# Substitutions in a nanobody designed against a Lactococcus nucleotidyltransferase

The starting design is a nanobody modelled against a nucleotidyltransferase from Lactococcus, or possibly one domain of it. All structures and outcomes described here are computed predictions, and none has been measured in the laboratory.

Target sequence: MTVLTIDEIKEKVKPIAQKYNIPKVYLFGSYARNKPTENSDIDLVIDSSNILDYDILFDIKEELEEELKHHVDIIEFEVLKNNNTAKRKDFNFNVTKEMMGIL

Starting nanobody: DVQLVESGGGLVQAGGSLGLSCAASGTDIDELHFGWYRQAPGKQREMVATSKAFRSIAYADSAKGRFTISRDNAKNTVYLQMNSLKPEDTAVYYCNYYLVYSIGGPIRYWGQGTQVTVSS

Here is the predicted structure of the unmutated complex.
């Protein structure tokens, strides 16, 4: 697998986000830290507020992986915002601190 | 690892009520979305109701005002109370769940479902 640029990720994500009415997408992880390797996943936070049937999230992931040719991890923005459990506190803080808007 | 067991289906007359349950085992349910879906013969599976891990509940238009989803975290169980049933509610009803921090994971769990038949 090759390392994508952030601009390539933006261009490939945008039409899929529009198809599914996703108003905001953020990049996190190694790509957001500008330290990706050939084996890095593409880590996304999406605003899923318009998605009532969350089985659709699997369709979104599958389309993104096909377009990006990389493994894609997705976290919903609502989950980051509202999950206050101790076991996720540091993870949620770090994702929120580093994430960058790409849509 | 994680198992879902649906129950409560059956035959009921139009206007009647039926309670479905879905017991989960094998995981910490605090971080699960749960959903009830249904599939009638010759149709695609459709969402009926969802209960997101952090309080959001949504219903399909066909279910609003008649169906109520609830959860009992102590029993790892999700319920669907169906009232004012119509023949068009006839379908196999499935529950599923999704891990909220692993949507990208390999697992989409569908049980065998429970048949609901509404006679006119």
């Amino acid at each position: 697998m090759t390392v994508l640029t952030i601009d390539e990720i933006k261009e490939k994500v945008k039409p899929i986000a529009q198809k599914y009415n996703i108003p905001k997408v953020y990049l996190f992880g190694s790509y957001a830290r500008n330290k990706p390797t050939e084996n890095s996943d593409i880590d996304l936070v999406i605003d899923s507020s318009n998605i009532l049937d969350y089985d659709i999230l699997f369709d979104i992931k599958e389309e993104l992986e096909e377009e990006l040719k990389h493994h894609v991890d997705i976290i919903e923005f609502e989950v980051l915002k509202n999950n206050n459990t101790a076991k996720r506190k540091d993870f949620n803080f770090n994702v929120t601190k580093e994430m960058m808007g790409i849509l | 690892d994680v198992q879902l067991v649906e129950s409560g289906g059956g035959l009921v007359q139009a206007g009647g009520s039926l309670g479905l349950s879905c017991a989960a085992s094998g995981t910490d349910i605090d971080e699960l979305h749960f959903g009830w879906y249904r599939q009638a013969p010759g149709k695609q599976r459709e969402m009926v109701a969802t209960s997101k891990a952090f309080r959001s509940i949504a219903y399909a238009d066909s279910a609003k005002g008649r169906f109520t989803i609830s959860r009992d975290n102590a029993k790892n169980t999700v319920y669907l109370q169906m009232n004012s049933l119509k023949p068009e509610d006839t379908a196999v009803y499935y529950c599923n769940y999704y891990l909220v921090y692993s949507i990208g994971g390999p697992i989409r769990y569908w049980g065998q479902g429970t048949q609901v038949t509404v006679s006119s």

Residues are numbered sequentially along each chain, not by an antibody scheme.

The nanobody's H33, T50 and Y98 gather around target Y54, while framework residues Y37 and M47 lie against target D53. Its F54 and Y101 cover the region around target V79 and N83. Salt bridges link nanobody E31 to target R88, nanobody K52 to target E76 and E78, and nanobody R108 to target D55.

Each trial makes a substitution in the nanobody and compares the result with the incumbent, the best design up to that point.

## Trial 1: Y98I

Y98, in CDR3, packs against target Y54, D55 and F58 and hydrogen-bonds to D55. Isoleucine leaves predicted binding about the same, so the starting design remains the incumbent. I98 loses the D55 contacts but still meets both aromatic rings, suggesting that nonpolar packing is this position's main job.

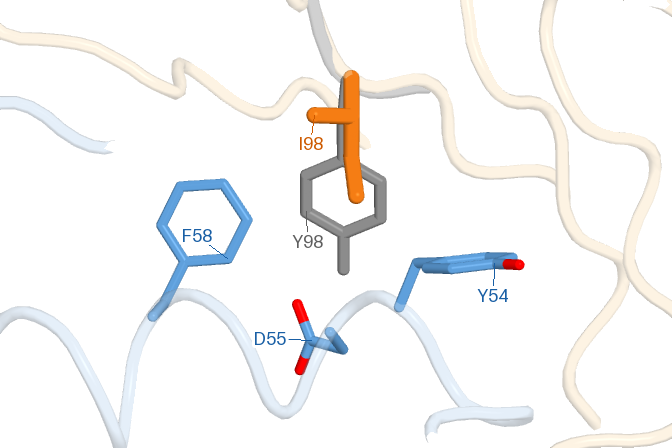
Y98I beside target Y54, D55 and F58, with the old side chain gray, the new one orange and target residues blue. In every panel, a dashed line is a polar contact in that particular model; a bond that most other predictions lack is treated as absent in the text.

## Trial 2: F54R

F54, in CDR2, rests on target V79, N82 and N83. Arginine is predicted to weaken binding and is not kept. It makes no lasting contact, and nanobody E31 loses its packing on target K87 and R88. A flexible, charged chain probably covers this patch less well than a flat ring.

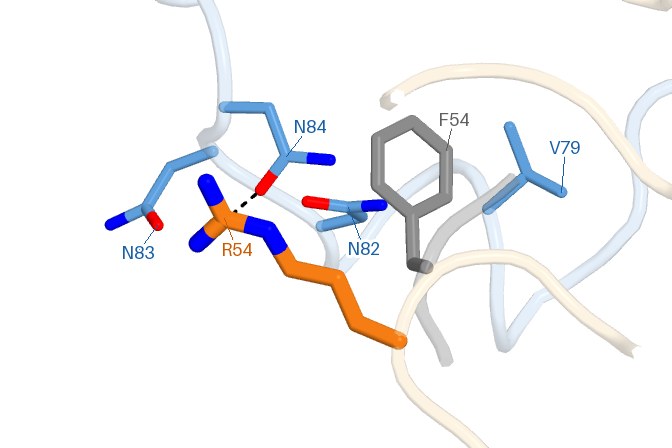
F54R with target V79, N82, N83 and N84.

## Trial 3: D28N

D28, in CDR1, has no steady contact with the target. With asparagine, predicted binding is essentially unchanged, and the incumbent stays. N28 also remains out of contact, so removing the negative charge while preserving the shape appears to cost little.

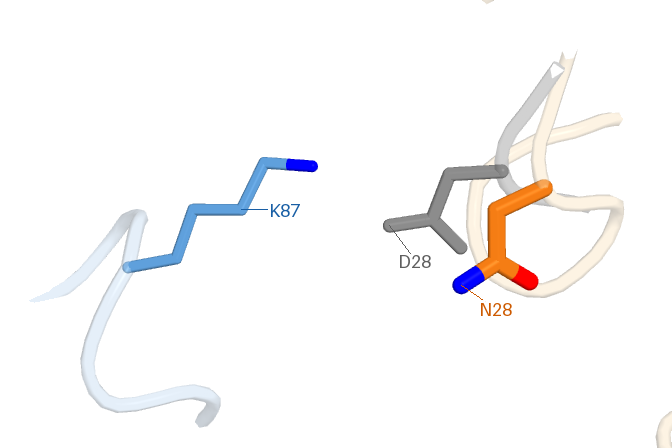
D28N with target K87.

## Trial 4: R55Q

R55, in CDR2, makes no consistent target contact. Glutamine is predicted to strengthen binding, and this design becomes the incumbent. Q55 packs against target E78. Nanobody K52 gives up its salt bridge to E78 and hydrogen-bonds to the target I51 backbone, while nanobody R108 gains a bond to the target D55 backbone. The shorter, neutral side chain may let the loop settle more comfortably.

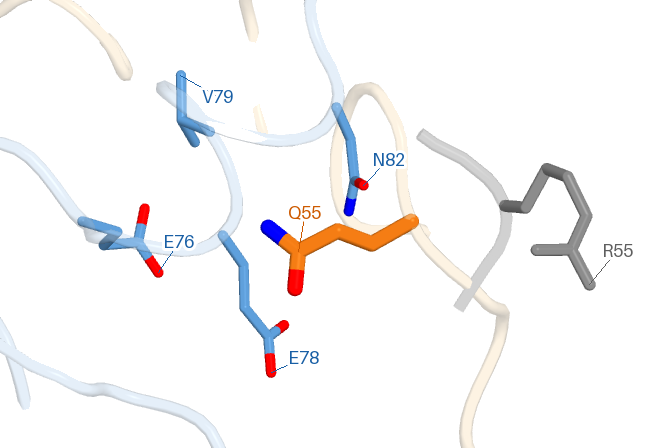
R55Q with target E76, E78, V79 and N82.

## Trial 5: S102R

S102, in CDR3, only grazes target D73. Arginine brings a predicted loss and is set aside. Despite the nearby acid, R102 finds no stable partner, so opposite charges alone do not guarantee a salt bridge. The contacts offer no clear cause for the loss.

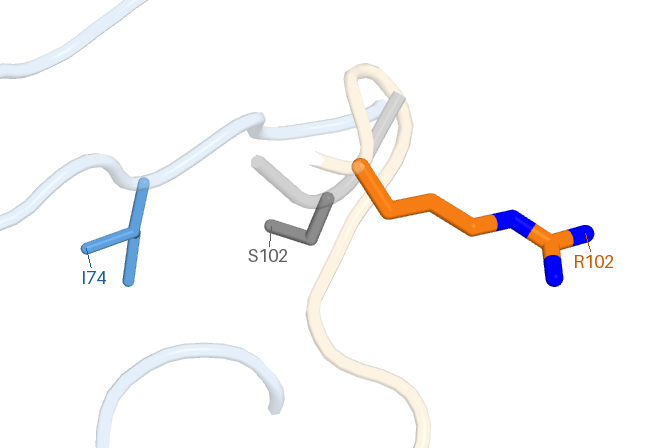
S102R with target I74.

## Trial 6: K52L

K52, in CDR2, forms a salt bridge with target E76 and a hydrogen bond to the target I51 backbone. Leucine is predicted to weaken binding, so lysine stays. The leucine packs on target Y54 but can make neither polar interaction, and the new packing apparently does not compensate.

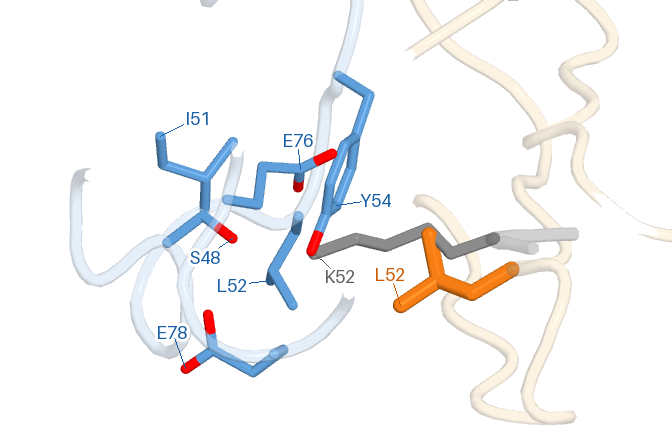
K52L with target S48, I51, L52, Y54, E76 and E78.

## Trial 7: F54T

The ring of nanobody F54 spans target V79, N82 and N83. Replacing it with threonine gives a predicted loss, and the incumbent holds. T54 reaches only N82, and nanobody Q55 no longer packs on target E78. Threonine is probably too small to cover the patch.

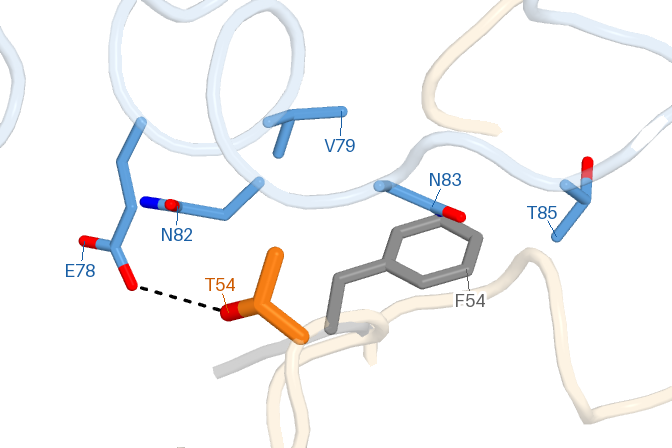
F54T with target E78, V79, N82, N83 and T85.

## Trial 8: F54G

Glycine removes the side chain that lies on target V79, N82 and N83. The substitution is predicted to weaken binding and is dropped. G54 has no steady contact, and the backbone hydrogen bond from nanobody G35 to target Y54 disappears. Lost packing, perhaps with a looser CDR2, is the likely cause.

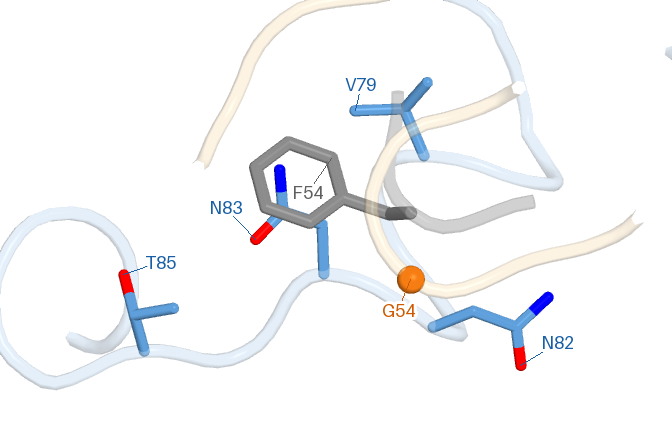
F54G with target V79, N82, N83 and T85.

## Trial 9: V100H

V100, in CDR3, packs against target V79. Histidine produces a predicted loss and is not adopted. H100 still touches V79, but neighboring Y101 loses its packing on target N92, and nanobody E31 its packing on target R88. The larger, more polar ring may fit this nonpolar spot poorly and disturb its surroundings.

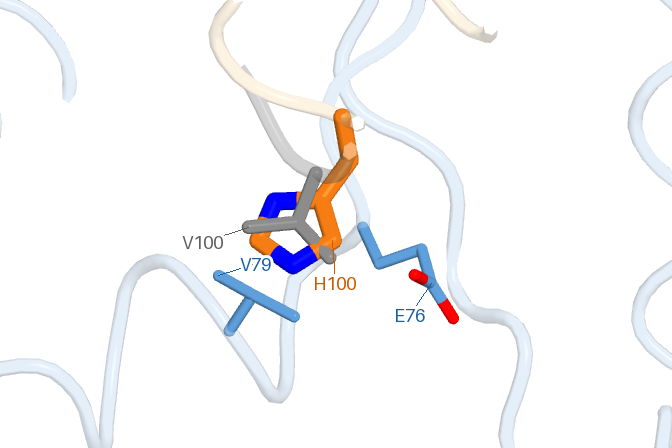
V100H with target E76 and V79.

## Trial 10: G104N

In the incumbent, G104 of CDR3 hydrogen-bonds through its backbone to target D73. Asparagine gives a large predicted gain and is carried forward with R55Q in the new incumbent. N104 merely brushes target K61 and D73, and nanobody Y101 loses its packing on target N92, so the contacts do not explain the gain. One possibility is that asparagine, which tolerates many turn shapes available to glycine, makes the loop less floppy.

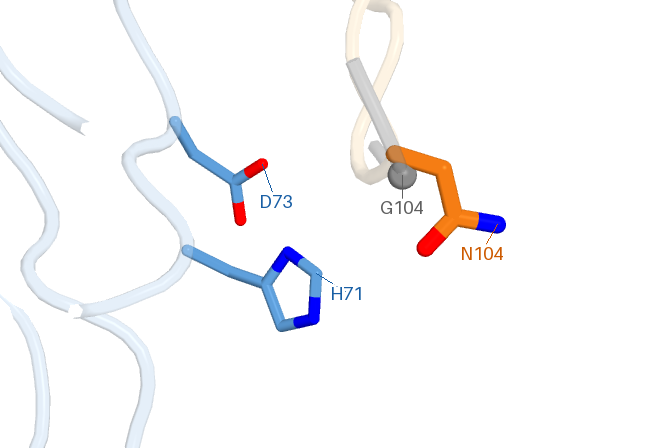
G104N with target H71 and D73.

## Trial 11: R108W

R108, in CDR3, now forms salt bridges with target D55 and D59, hydrogen-bonds to the D55 backbone and packs on target F58. Tryptophan is predicted to weaken binding greatly and is rejected. W108 hydrogen-bonds to D55 and packs on target L57 and F58, but the salt bridges vanish, and nanobody Y98 and P106 lose contact with F58. A neutral ring seems a poor replacement for a positive charge beside these acids.

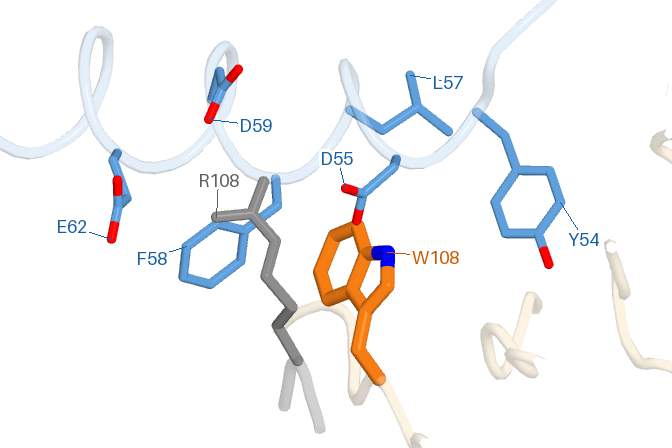
R108W with target Y54, D55, L57, F58, D59 and E62.

## Trial 12: F54G

Glycine is tried again, this time in the design carrying N104, where F54 packs on target V79, N82 and N83 and bonds through its backbone to N82. The predicted loss is large, and phenylalanine stays. G54 retains none of these contacts, and nanobody Y101 loses its hydrogen bond to target N83. The altered CDR3 evidently does not make the ring dispensable.

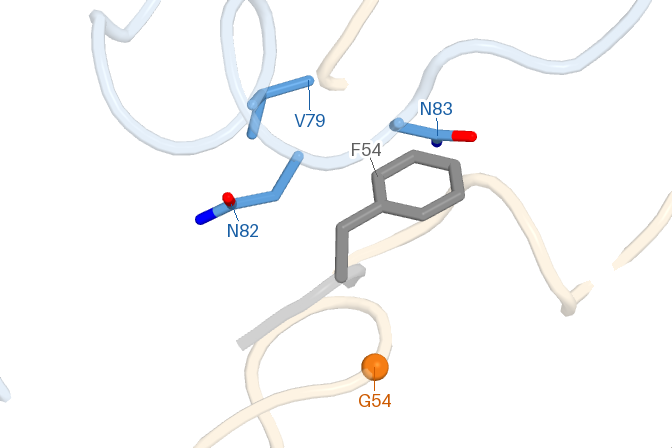
F54G with target V79, N82 and N83.

## Trial 13: D28K

Nanobody D28 still has no steady target contact. Lysine is predicted to weaken binding sharply, leaving the incumbent in place. K28 makes no lasting contact either, so direct interactions cannot account for the result. Since neutral asparagine was tolerated in the starting design, the trouble may be the added positive charge near target K87.

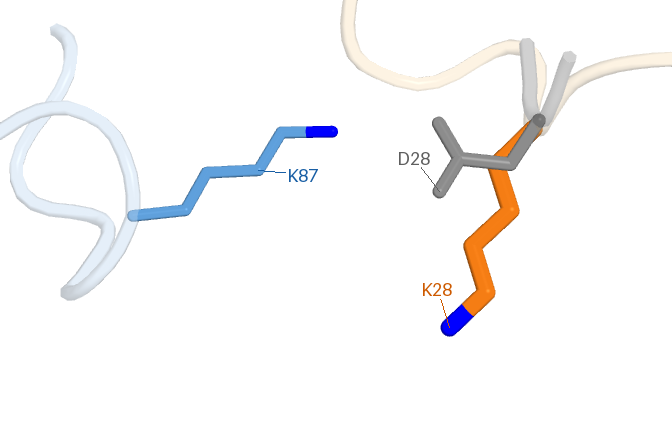
D28K with target K87.

## Trial 14: G35R

G35, in CDR1, makes a backbone hydrogen bond to target Y54. Arginine causes a large predicted loss and is discarded. R35 forms a salt bridge with target D53 and packs on Y54, but the backbone bond is gone, and nanobody Y37, M47 and T50 lose contacts with target D55, D53 and L52, respectively. The bulky side chain probably pries apart a close fit.

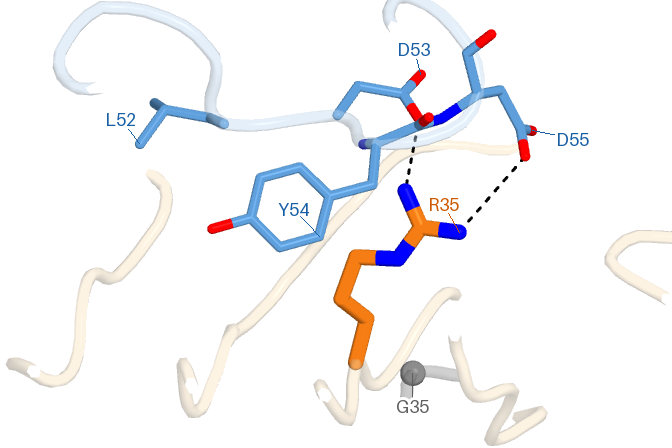
G35R with target L52, D53, Y54 and D55.

## Trial 15: K52R

Nanobody K52 now hydrogen-bonds to the backbone of target S48 and I51 and forms a salt bridge with target E76. Arginine makes little difference to predicted binding, and the incumbent keeps lysine. R52 engages the same partners. Read alongside K52L, this suggests that the site needs a long, positively charged hydrogen-bond donor and accepts either one.

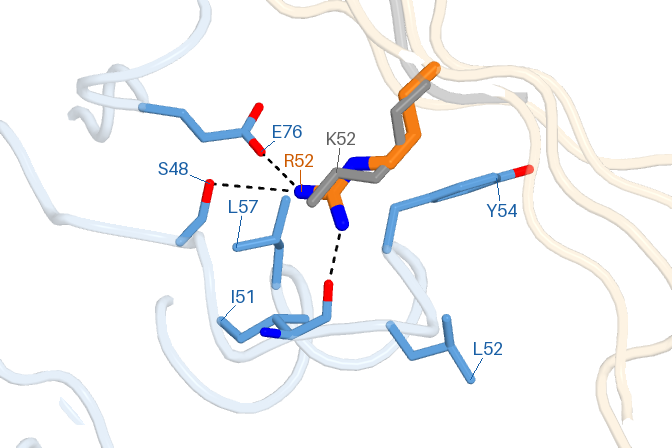
K52R with target S48, I51, L52, Y54, L57 and E76.

## Trial 16: G105S

G105, in CDR3, lightly touches target K61 and D73. A large predicted loss follows the change to serine, so glycine is retained. S105 only skims target F58, and nanobody R108 loses its bond to the target D55 backbone. These small changes explain little, though the loop may need a backbone shape that favors glycine.

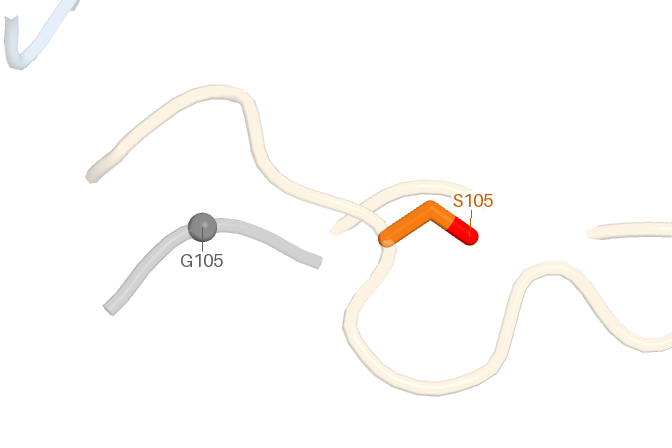
G105S, with the old nanobody laid onto the new pose and no target residue close enough to draw.

## Trial 17: R108F

Phenylalanine replaces the arginine that pairs with target D55 and D59 and lies against target F58. It is predicted to weaken binding greatly and is not kept. F108 packs on target Y54 and D55, but the salt bridges are lost, and nanobody Y98 and P106 again lose contact with F58. As with tryptophan, aromatic bulk apparently cannot stand in for charge.

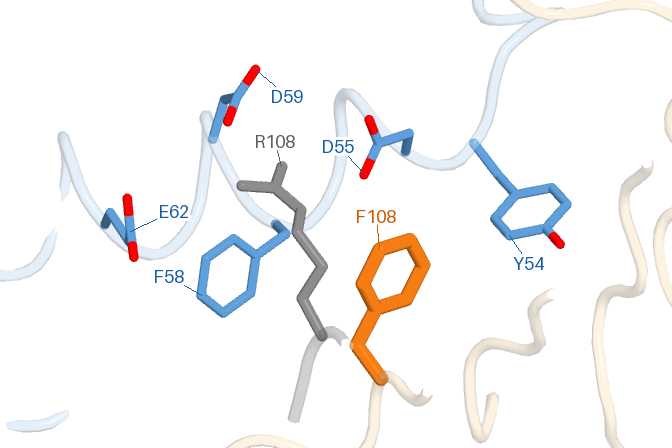
R108F with target Y54, D55, F58, D59 and E62.

## Trial 18: R108S

Serine puts a short polar group in place of the arginine that reaches target D55, F58 and D59. The result is a large predicted loss, and the incumbent stands. S108 makes only glancing contact with D55, and nanobody K52 loses its salt bridge to target E76. Because small and large neutral replacements both fare badly, the missing charge is a likelier cause than crowding.

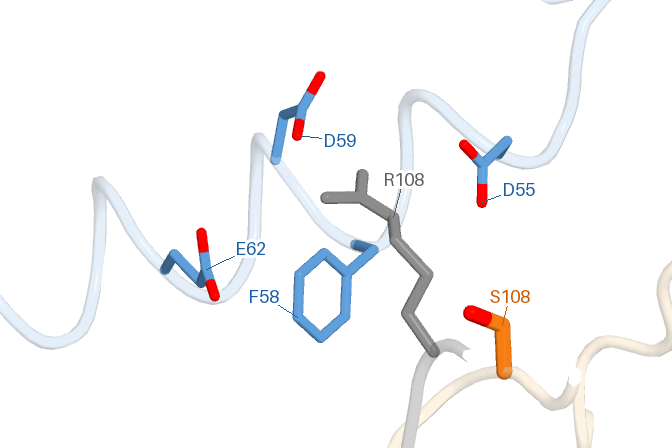
R108S with target D55, F58, D59 and E62.

## The resulting design

The best design overall carries R55Q and G104N. It is predicted to bind far more strongly than the starting nanobody, and its interface is modelled with confidence.

Final nanobody: DVQLVESGGGLVQAGGSLGLSCAASGTDIDELHFGWYRQAPGKQREMVATSKAFQSIAYADSAKGRFTISRDNAKNTVYLQMNSLKPEDTAVYYCNYYLVYSINGPIRYWGQGTQVTVSS

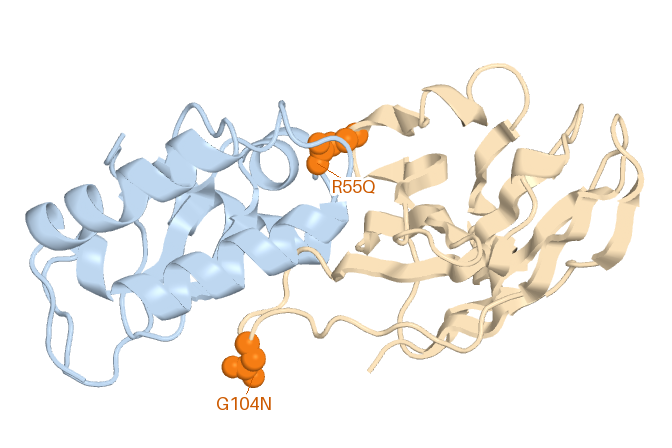
The final complex, with the target pale blue, the nanobody pale orange and the side chains changed by R55Q and G104N as orange spheres.

## What this target wants from a binder

The predictions favor a close fit around target Y54. Nanobody G35, N96 and Y97 meet it through backbone hydrogen bonds, while H33, T50 and Y98 pack against it. Glycine leaves room at position 35, and position 98 accepts tyrosine or isoleucine. Around target V79, the favored arrangement is phenylalanine at nanobody position 54 and a compact nonpolar valine at 100, alongside Y101, which was never varied.

Positive charge is favored where it has a well-placed partner: arginine at nanobody position 108 for target D55 and D59, and lysine or arginine at 52 for target E76. Nanobody E31, also unvaried, supplies the opposite charge for target K87 and R88. At the margins, the predictions prefer glutamine at 55, asparagine at 104 and glycine at 105, although direct contacts do not explain the last two preferences.

The predictions argue against removing the ring at nanobody position 54, neutralizing 52 or 108, enlarging 35 or 100, and adding positive charge at 28 or 102. A new contact can cost more than it brings when it displaces those already in place.